The target is a DUF4878 domain-containing protein from Chryseolinea, and the sequence used may represent a single domain of it. The site combines helical residues (including Leu32, Asp36, Val58 and Tyr73), strand residues (including Met106, Phe110 and Glu126) and loop residues (including Trp65, Met104 and Phe128).

Target sequence: MRYFLQILTITTAFILFSCGSDSPEGTVKQFLKNIDNFEHDKAEACITENYRESLDNVKKASAGWSESKKETYKKVAKPYNILLKEKTDSTASVFVGLDTDGGMPMRTMFLLKKRNGRWLIDKSEEQF

Starting nanobody (VHH) sequence: QVQLQESGGGLVQPGGSLRLSCAASGSINSFQRMGWYRQAPGKQRELVAAINKRGNTKYADSVKGRFTISRDNAKNTVYLQMNSLKPEDTAVYYCTANPGIYGFLYWGQGTQVTVSS

Predicted starting complex, target first:
């Protein structure tokens, strides 16, 4: 009886992880997946409070999109090139590249901090 | 959510100059990237110049040395100084602004630049 309740509690705690990665590049990959699927609540689990304004601007950028436009966007393949550039015990930088059809390529450096054993996006900067 | 307003286009003779301006207004007041695209009749829209929040720039090869992009982050305004204009610079010029990781999400209505003798 007590072992069953303890096992259930441990299992419930593991199910509550939303961003899903022990690595800086894994966090960035999950964040981009959540953003690209318009799963903004899940994307918030991947960031620090310092990155909230940046995420809010991303939300606003697509807020006026029709459901049809969102569905079209989700179907386009996005082969991100994700590269860990630097990592310490508590900070990391991850580069993301994506070539876009008819537009300027995405080139973004994400800066991450480790909090409570998890990597979270803290800042980003566009690269040229 | 964001309005981009271009100004400064017009008719000019070859060798002349124009200065384009684009002010962003609305609920987003910070942009990672601002820039200019152009589209000539019968051609695809092409990048002219881009500038990031730190002031780093990129230019199309066809305009390097003749065009200069700059921005005023406090005013959310981007400028394009166009010198030594040629007939092949004739196009509609579009302001763009990007608040984050999506590509160019906001576009202005465009301003016509005509270079003709």
């Amino acid at each position: 009886m007590r072992y069953f309740l303890q096992i259930l509690t441990i299992t419930t705690a593991f199910i509550l992880f939303s961003c899903g990665s022990d690595s800086p590049e894994g966090t960035v990959k999950q964040f981009l997946k959540n953003i690209d699927n318009f799963e903004h609540d899940k994307a918030e689990a991947c960031i620090t409070e310092n990155y909230r304004e940046s995420l809010d601007n991303v939300k606003k950028a697509s807020a006026g999109w029709s459901e049809s436009k969102k569905e079209t966007y989700k179907k386009v393949a996005k082969p991100y090139n994700i590269l860990l550039k630097e990592k310490t015990d508590s900070t990391a930088s991850v580069f993301v590249g994506l070539d876009t059809d008819g537009g300027m390529p995405m080139r973004t450096m994400f800066l991450l901090k480790k909090r409570n054993g998890r990597w979270l996006i803290d800042k980003s900067e566009e690269q040229f | 959510q964001v309005q981009l307003q271009e100004s400064g286009g017009g008719l000019v003779q070859p060798g002349g100059s124009l200065r384009l301006s684009c002010a962003a207004s609305g609920s987003i007041n910070s942009f990672q990237r601002m820039g200019w695209y152009r589209q000539a009749p019968g051609k695809q829209r092409e990048l002219v110049a881009a500038i990031n929040k730190r002031g780093n720039t990129k230019y199309a090869d066809s305009v390097k040395g003749r065009f200069t992009i700059s921005r005023d982050n406090a005013k959310n305004t981007v400028y394009l100084q166009m010198n030594s204009l040629k007939p092949e610079d004739t196009a509609v010029y579009y302001c763009t602004a990007n608040p984050g990781i999506y590509g160019f999400l906001y576009w202005g209505q465009g301003t016509q630049v005509t270079v003709s003798s």

All structures and binding outcomes here come from computation, not experiment. Numbering is sequential along each chain, without an antibody scheme. Each variant carries substitutions in the binder and is compared with the running best.

## Variant 1

I51P in CDR2 and Y102H in CDR3 are made in the starting design, which has no reliable pose from which to read contacts. The modelled interaction gets weaker. The variant also lacks a dependable pose, so contacts offer no explanation, and the starting design is retained.

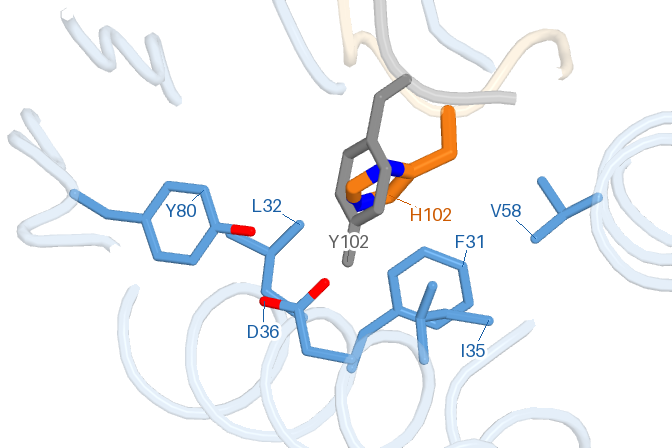
Y102H near target Phe31, Leu32 and Asp36, with the old binder laid onto the new pose, the old side chain gray, the new one orange and target residues blue. Only one of the repeated predictions is pictured each time, with dashes for its possible hydrogen bonds; the text follows the consensus of the predictions, so the two can differ.

## Variant 2

S27T and S30N replace two CDR1 serines whose contacts are likewise undefined. The pair is predicted to boost binding and becomes the running best. A pose emerges in which Thr27 grazes target Lys60 and Asn30 grazes Glu53 and Asn57. Such light contacts explain little, and neither substitution can be credited alone.

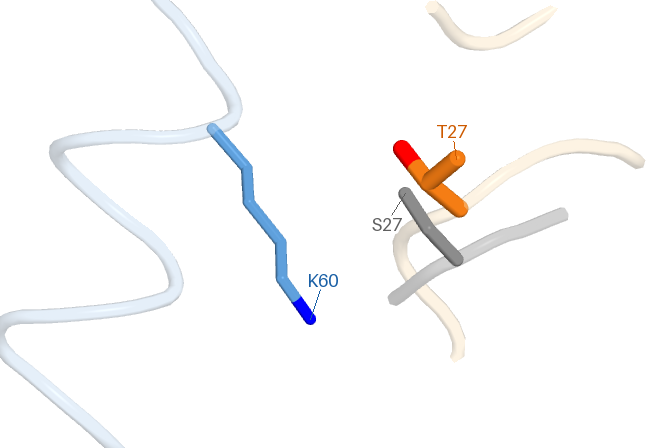
S27T beside target Lys60.

## Variant 3

G100R replaces a CDR3 glycine that has no consistent target contact. The modelled interaction weakens, and the substitution is dropped. The pose becomes uncertain again, perhaps because the loop needs glycine's flexibility or lacks room for a side chain.

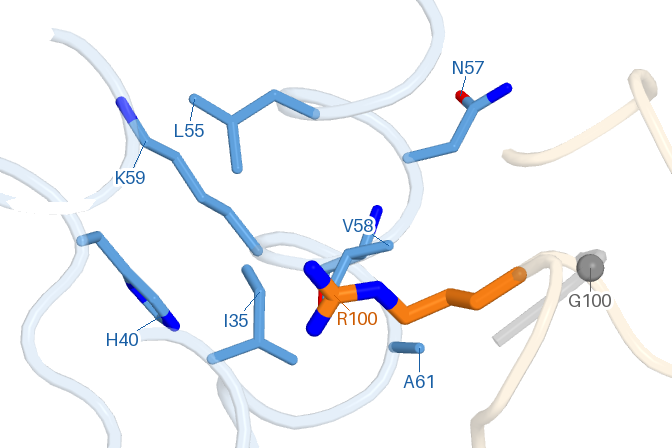
G100R near target Leu55, Asn57 and Val58, with the variant laid onto the earlier design's pose.

## Variant 4

Q32E in CDR1 accompanies I101V, Y102F and G103R in CDR3. Beforehand, Gln32 brushes target Ser124 and Glu126, Ile101 packs against Val58, Tyr102 makes a backbone hydrogen bond to Tyr73, and Gly103 has no stable partner. The modelled interaction gets much stronger, and all four substitutions are carried forward.

Arg103 forms a salt bridge with target Asp36, hydrogen-bonds to Tyr80 and the Lys78 backbone, and lies against Tyr73, Ala77 and Leu98. Its own backbone bonds to Tyr73 and the Asp101 backbone. Val101 meets target Leu32, Val58 and Phe110, while Phe102 rests on Ala61, Ser62, Trp65 and Tyr73. Glu32 contacts Met106 and bonds to the Glu126 backbone despite the nearby like charge. Nonpolar burial combined with polar anchoring plausibly explains the gain, although this variant cannot apportion it.

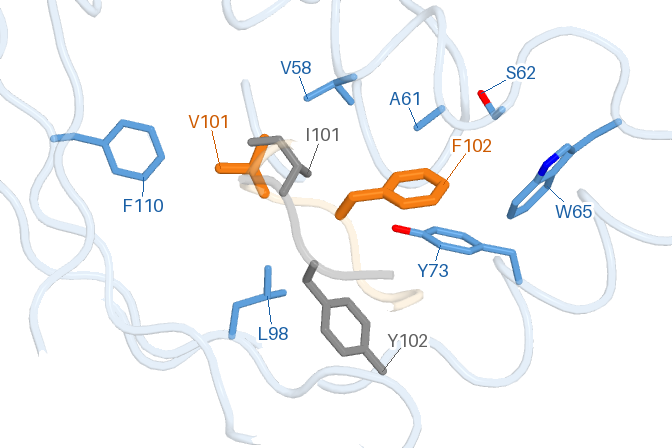
Y102F and I101V among target Val58, Trp65, Tyr73 and Phe110.

## Variant 5

N52F alters a CDR2 asparagine that hydrogen-bonds to the target's Glu126 backbone and packs against Phe128. It is predicted to diminish binding sharply and is discarded. No reliable pose remains. Phenylalanine cannot supply the side-chain hydrogen bond and may be too bulky here.

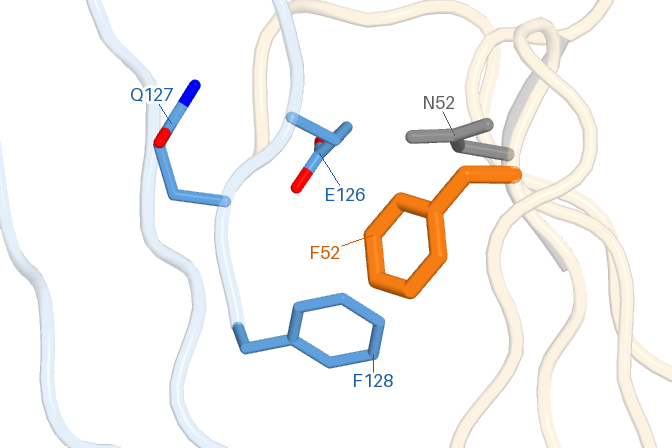
N52F beside target Glu126, Gln127 and Phe128.

## Variant 6

R103K and F104Y modify CDR3, where Arg103 holds its network around target Asp36 and Phe104 contacts Trp65, Tyr73 and Asp101. The modelled interaction gets weaker, so neither is kept. Lys103 preserves the salt bridge but loses the bonds to Lys78, Tyr80 and Asp101, and Tyr104 loses contact with Asp101. Lysine's single amino group may be a poor substitute for arginine's branched hydrogen-bond donor, though F104Y could also contribute.

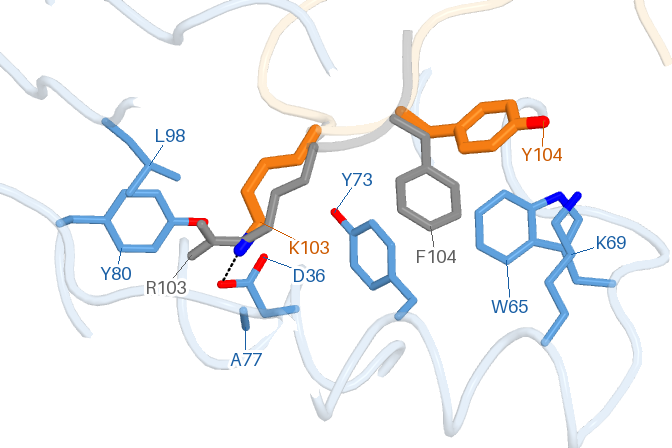
R103K and F104Y with target Asp36, Trp65, Tyr73 and Tyr80.

## Variant 7

V101Y enlarges the CDR3 residue that sits against target Leu32, Val58 and Phe110. Predicted binding is essentially unchanged, and valine stays. The tyrosine keeps those partners, reaches target Phe31 and Tyr51, and bonds to the Ser54 backbone. This hydrophobic patch apparently accepts a ring without rewarding the extra contacts.

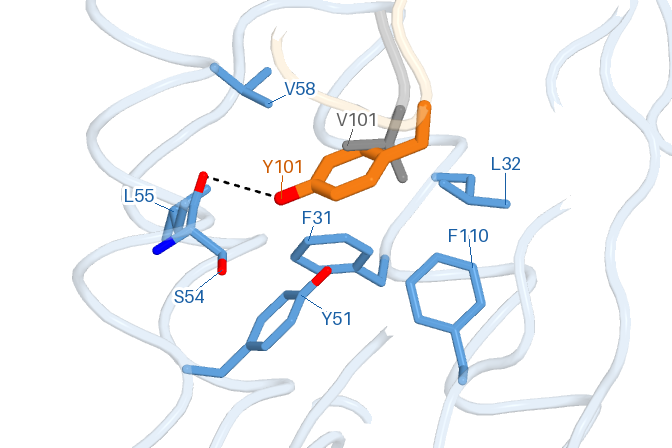
V101Y among target Phe31, Leu32, Tyr51, Ser54 and Phe110.

## Variant 8

I51F and N56L lie in CDR2, where Ile51 skims target Phe128 and Asn56 packs against it. A large drop in predicted binding follows, and the pair is rejected. Both positions contact Phe128 as before, but binder Asn29 loses its backbone bond to target Asn57, and Glu32 stops packing against Glu126. The cost may arise indirectly, through altered loop shape.

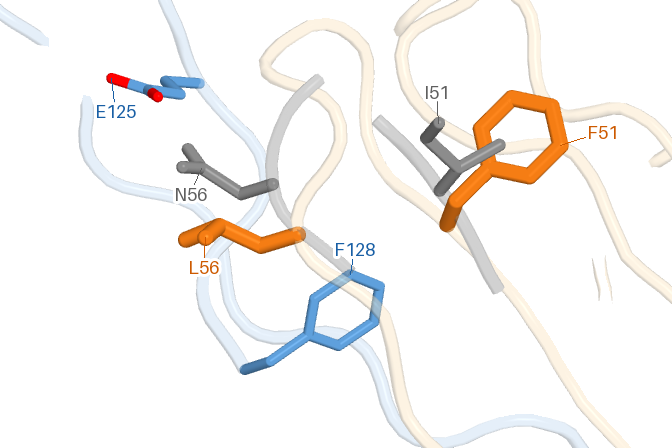
N56L and I51F near target Glu125 and Phe128.

## Variant 9

R33L removes a CDR1 arginine that forms a salt bridge with target Glu126, bonds to the Met104 and Pro105 backbones, and packs against Met104 and Met106. The modelled interaction becomes far weaker, and arginine is retained. Leu33 touches Met104, Glu126 and Phe128 but makes none of the polar bonds. Nonpolar contact seemingly cannot compensate for leaving the acid and backbone carbonyls without their partner.

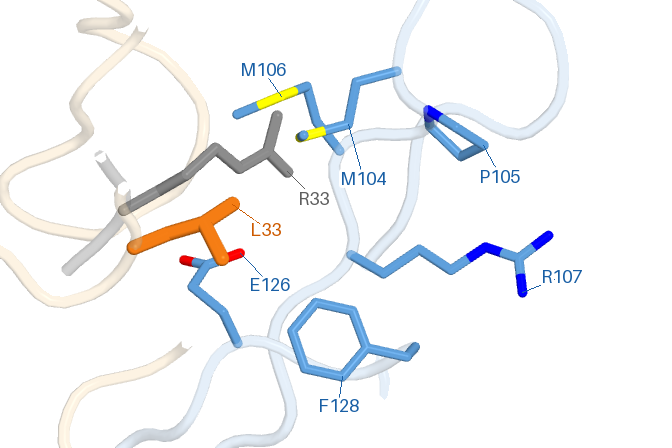
R33L with target Met104, Pro105, Met106 and Glu126.

## Variant 10

R103S shortens the CDR3 residue that spans target Asp36, Tyr73, Lys78 and Tyr80. This is predicted to diminish binding greatly and is not adopted. Ser103 offers only a hydrogen bond to Tyr73, and binder Glu32 loses its hold on Glu126. Serine probably lacks both the reach and the charge this pocket favors.

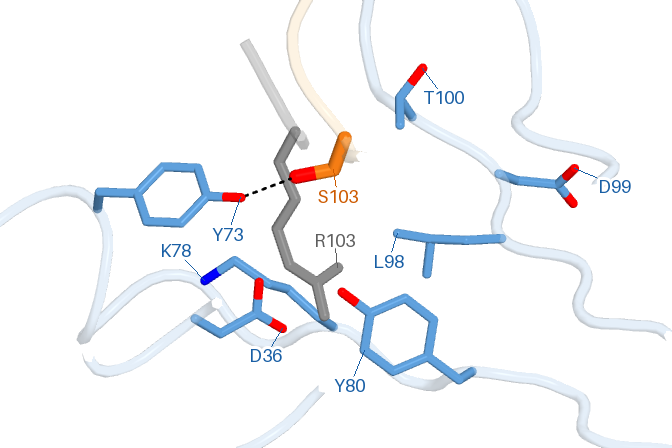
R103S with target Asp36, Tyr73, Lys78 and Tyr80.

## Variant 11

E32R, R54T, F102Y and F104D span all three CDRs. Beforehand, Glu32 bonds to the target's Glu126 backbone, Arg54 forms a salt bridge with Glu125, and both phenylalanines pack against Trp65 and Tyr73. The modelled interaction weakens severely, leaving the running best in place. Arg32 gains a salt bridge with Glu126, but Thr54, Tyr102 and Asp104 make no lasting contacts. The lost aromatic packing and Glu125 pairing probably outweigh the new bridge, though individual effects are unresolved.

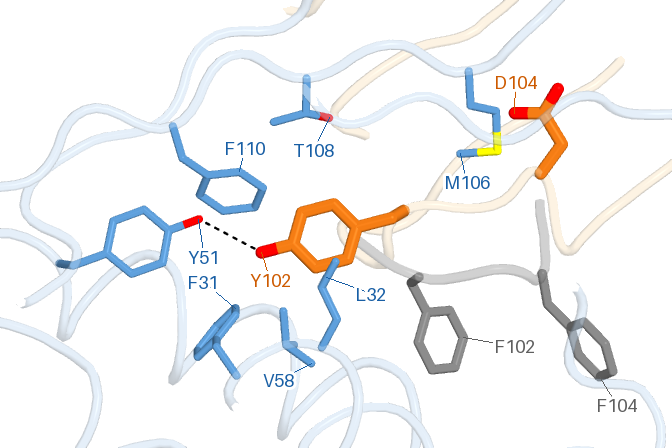
F102Y and F104D with target Phe31, Leu32, Val58 and Phe110.

## Variant 12

R103G restores the starting glycine in place of the arginine paired with target Asp36. Predicted binding falls steeply, so arginine stays. Gly103 only brushes Tyr73 and Met106, and binder Glu32 again disengages from Glu126. This isolated reversal suggests that Arg103 supplies an important part of the gain in variant 4.

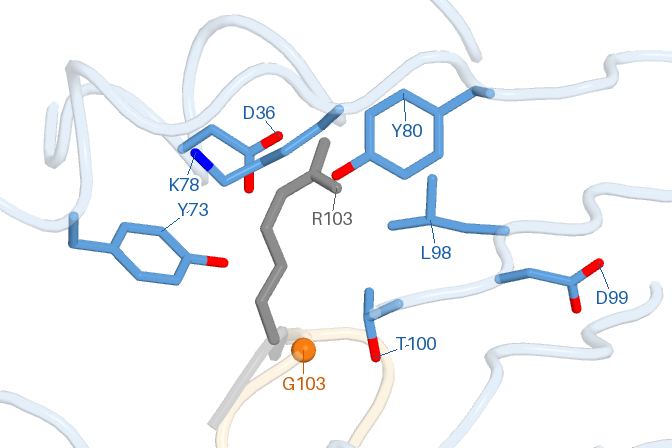
R103G with target Asp36, Tyr73, Tyr80 and Leu98.

## Variant 13

I28V, K53H, N56D and N98G are made together. Ile28 in CDR1 lies against target Asn57, Lys60 and Ala61; in CDR2, Lys53 grazes Ser54 and Asn56 contacts Phe128; Asn98 in CDR3 contacts Met106. The modelled interaction gets much weaker, and the set is discarded. The pose shifts, Val28 keeps only Lys60, Asp56 hardly reaches Phe128, and His53 and Gly98 have no consistent partners. Thinner packing in several places is a likely cause.

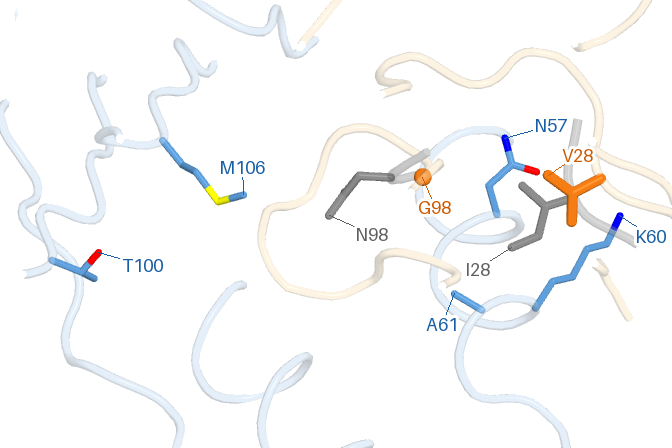
I28V and N98G with target Asn57, Lys60, Ala61 and Met106.

## Variant 14

E32K reverses the charge of the CDR1 residue that contacts target Met106 and bonds to the backbone of the like-charged Glu126. It is predicted to diminish binding and is not kept. Lys32 bonds to target Ser54 instead of pairing with Glu126, and binder Asn29 and Arg103 lose backbone bonds to Asn57 and Tyr73, respectively. Glutamate's hydrogen bond and fit may matter more than the repulsion.

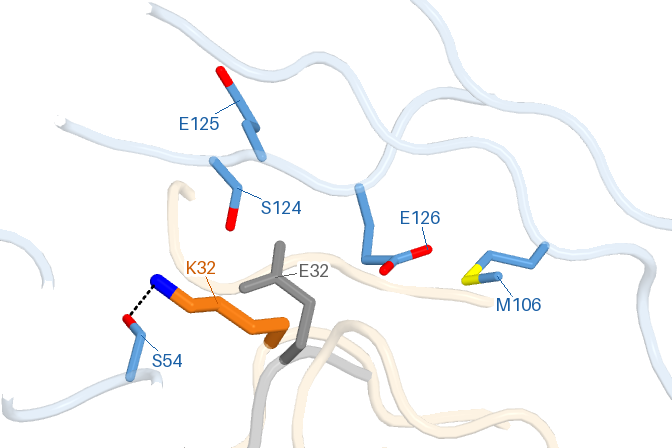
E32K with target Ser54, Met106 and Glu126.

## Variant 15

N52Q adds a methylene to the CDR2 residue that engages the target's Glu126 backbone and Phe128. The modelled interaction is far weaker, and asparagine remains. Gln52 keeps both contacts, but the pose shifts, separating binder Glu32 from Glu126 and loosening Arg33's packing against Met104. Together with N52F, this suggests a tight limit on side-chain size.

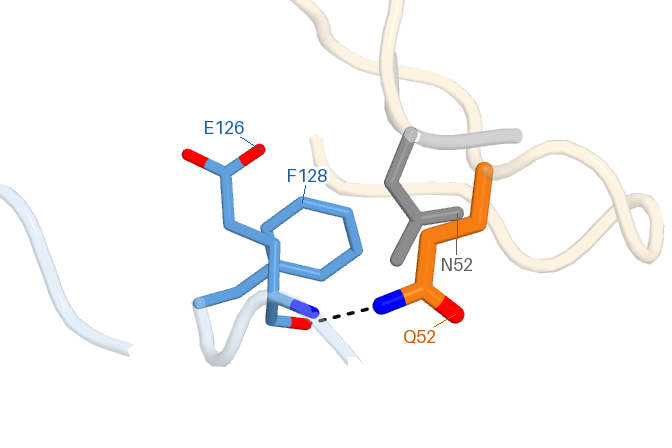
N52Q beside target Glu126 and Phe128.

## Variant 16

L105E replaces a CDR3 leucine in marginal contact with target Asp101 and Gly103. The modelled interaction gets stronger, making this the running best. Glu105 only skims Thr100 and Asp101, and binder Tyr37 stops packing against target Gly103. These contacts do not explain the gain, although a polar residue may better suit the interface rim.

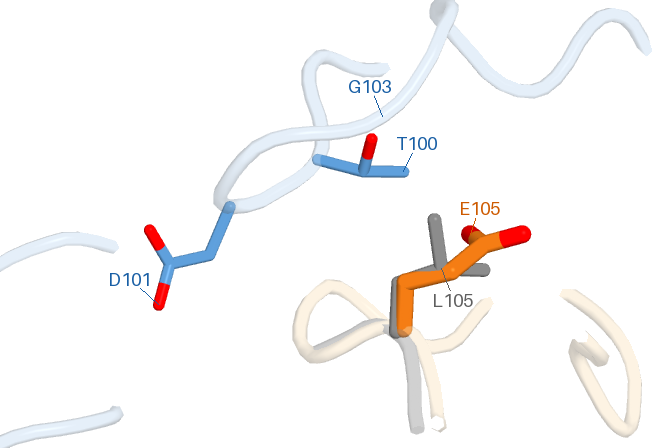
L105E near target Thr100, Asp101 and Gly103.

## Variant 17

G100A adds a methyl group to the CDR3 glycine, which by now lightly touches target Val58 and Met106. The substitution is predicted to diminish binding and is dropped. Ala100 grazes only Val58, while binder Phe104 loses contact with Val76 and Asp101. As with G100R, a side chain here may disturb the loop's conformation.

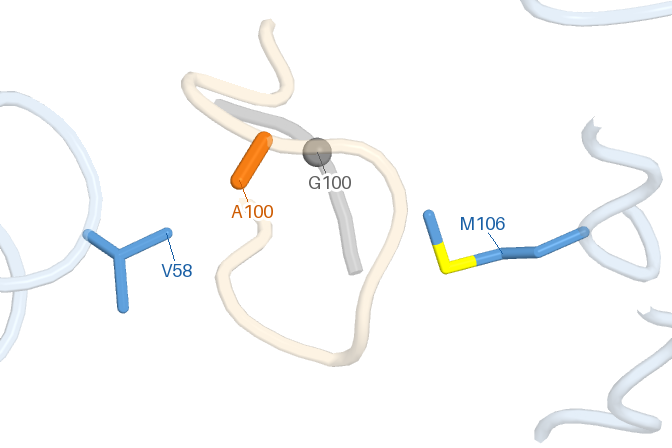
G100A with target Val58 and Met106.

## Variant 18

N29S and E32Q in CDR1 join F102Y and R103G in CDR3. Beforehand, Asn29 makes a backbone bond to target Asn57, Glu32 bonds to the Glu126 backbone, Phe102 packs against Trp65 and Tyr73, and Arg103 pairs with Asp36. The modelled interaction weakens, and the running best stands.

Ser29 preserves the backbone bond, Gln32 bonds to Ser124, and Gly103 merely brushes Trp65. Tyr102 moves against target Lys78, Leu98 and Thr100, with a backbone bond to Tyr73. It may partly fill the space arginine vacates, which could explain a milder loss than R103G alone causes in variant 12.

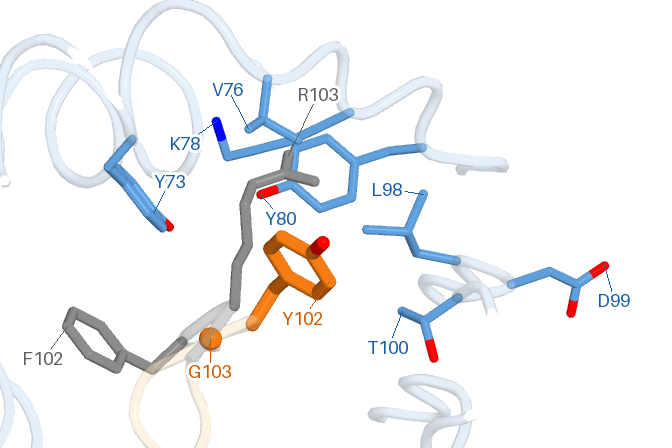
F102Y and R103G with target Tyr73, Lys78, Leu98 and Thr100.

## Final design

The best design overall is variant 16, carrying S27T, S30N, Q32E, I101V, Y102F, G103R and L105E. Its modelled interaction is far stronger than that of the starting design, and its interface is predicted with confidence.

Final sequence: QVQLQESGGGLVQPGGSLRLSCAASGTINNFERMGWYRQAPGKQRELVAAINKRGNTKYADSVKGRFTISRDNAKNTVYLQMNSLKPEDTAVYYCTANPGVFRFEYWGQGTQVTVSS

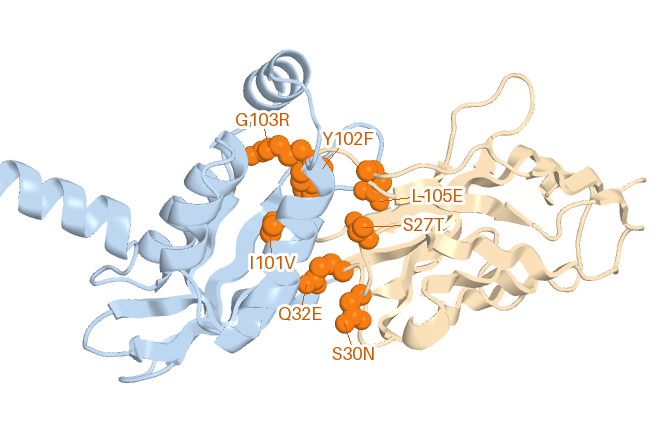
The final complex, with the target pale blue, the binder pale orange and side chains that differ from the start as orange spheres.

## What the target wants

The predictions favor two arginine anchors on the binder. Arg103 reaches target Asp36 and bonds to Tyr80 and the Lys78 backbone, while Arg33 pairs with Glu126 and bonds to the Met104 and Pro105 backbones. Binder position 52 is best as a compact asparagine against Glu126 and Phe128, position 100 as glycine, and position 32 as glutamate rather than lysine.

Hydrophobic contacts surround these anchors. Binder position 101 accepts valine or tyrosine against target Leu32 and Phe110, and phenylalanines at 102 and 104 cover Trp65 and Tyr73. Those phenylalanines, the packing of Ile28 and the salt bridge from Arg54 to target Glu125 appear worth preserving, though they are tested only in combinations. At the rim, glutamate is preferred to leucine at binder position 105.

The predictions argue against shortening or neutralizing either anchor, enlarging binder positions 52 or 100, and assuming that extra contacts or an opposite charge will necessarily help.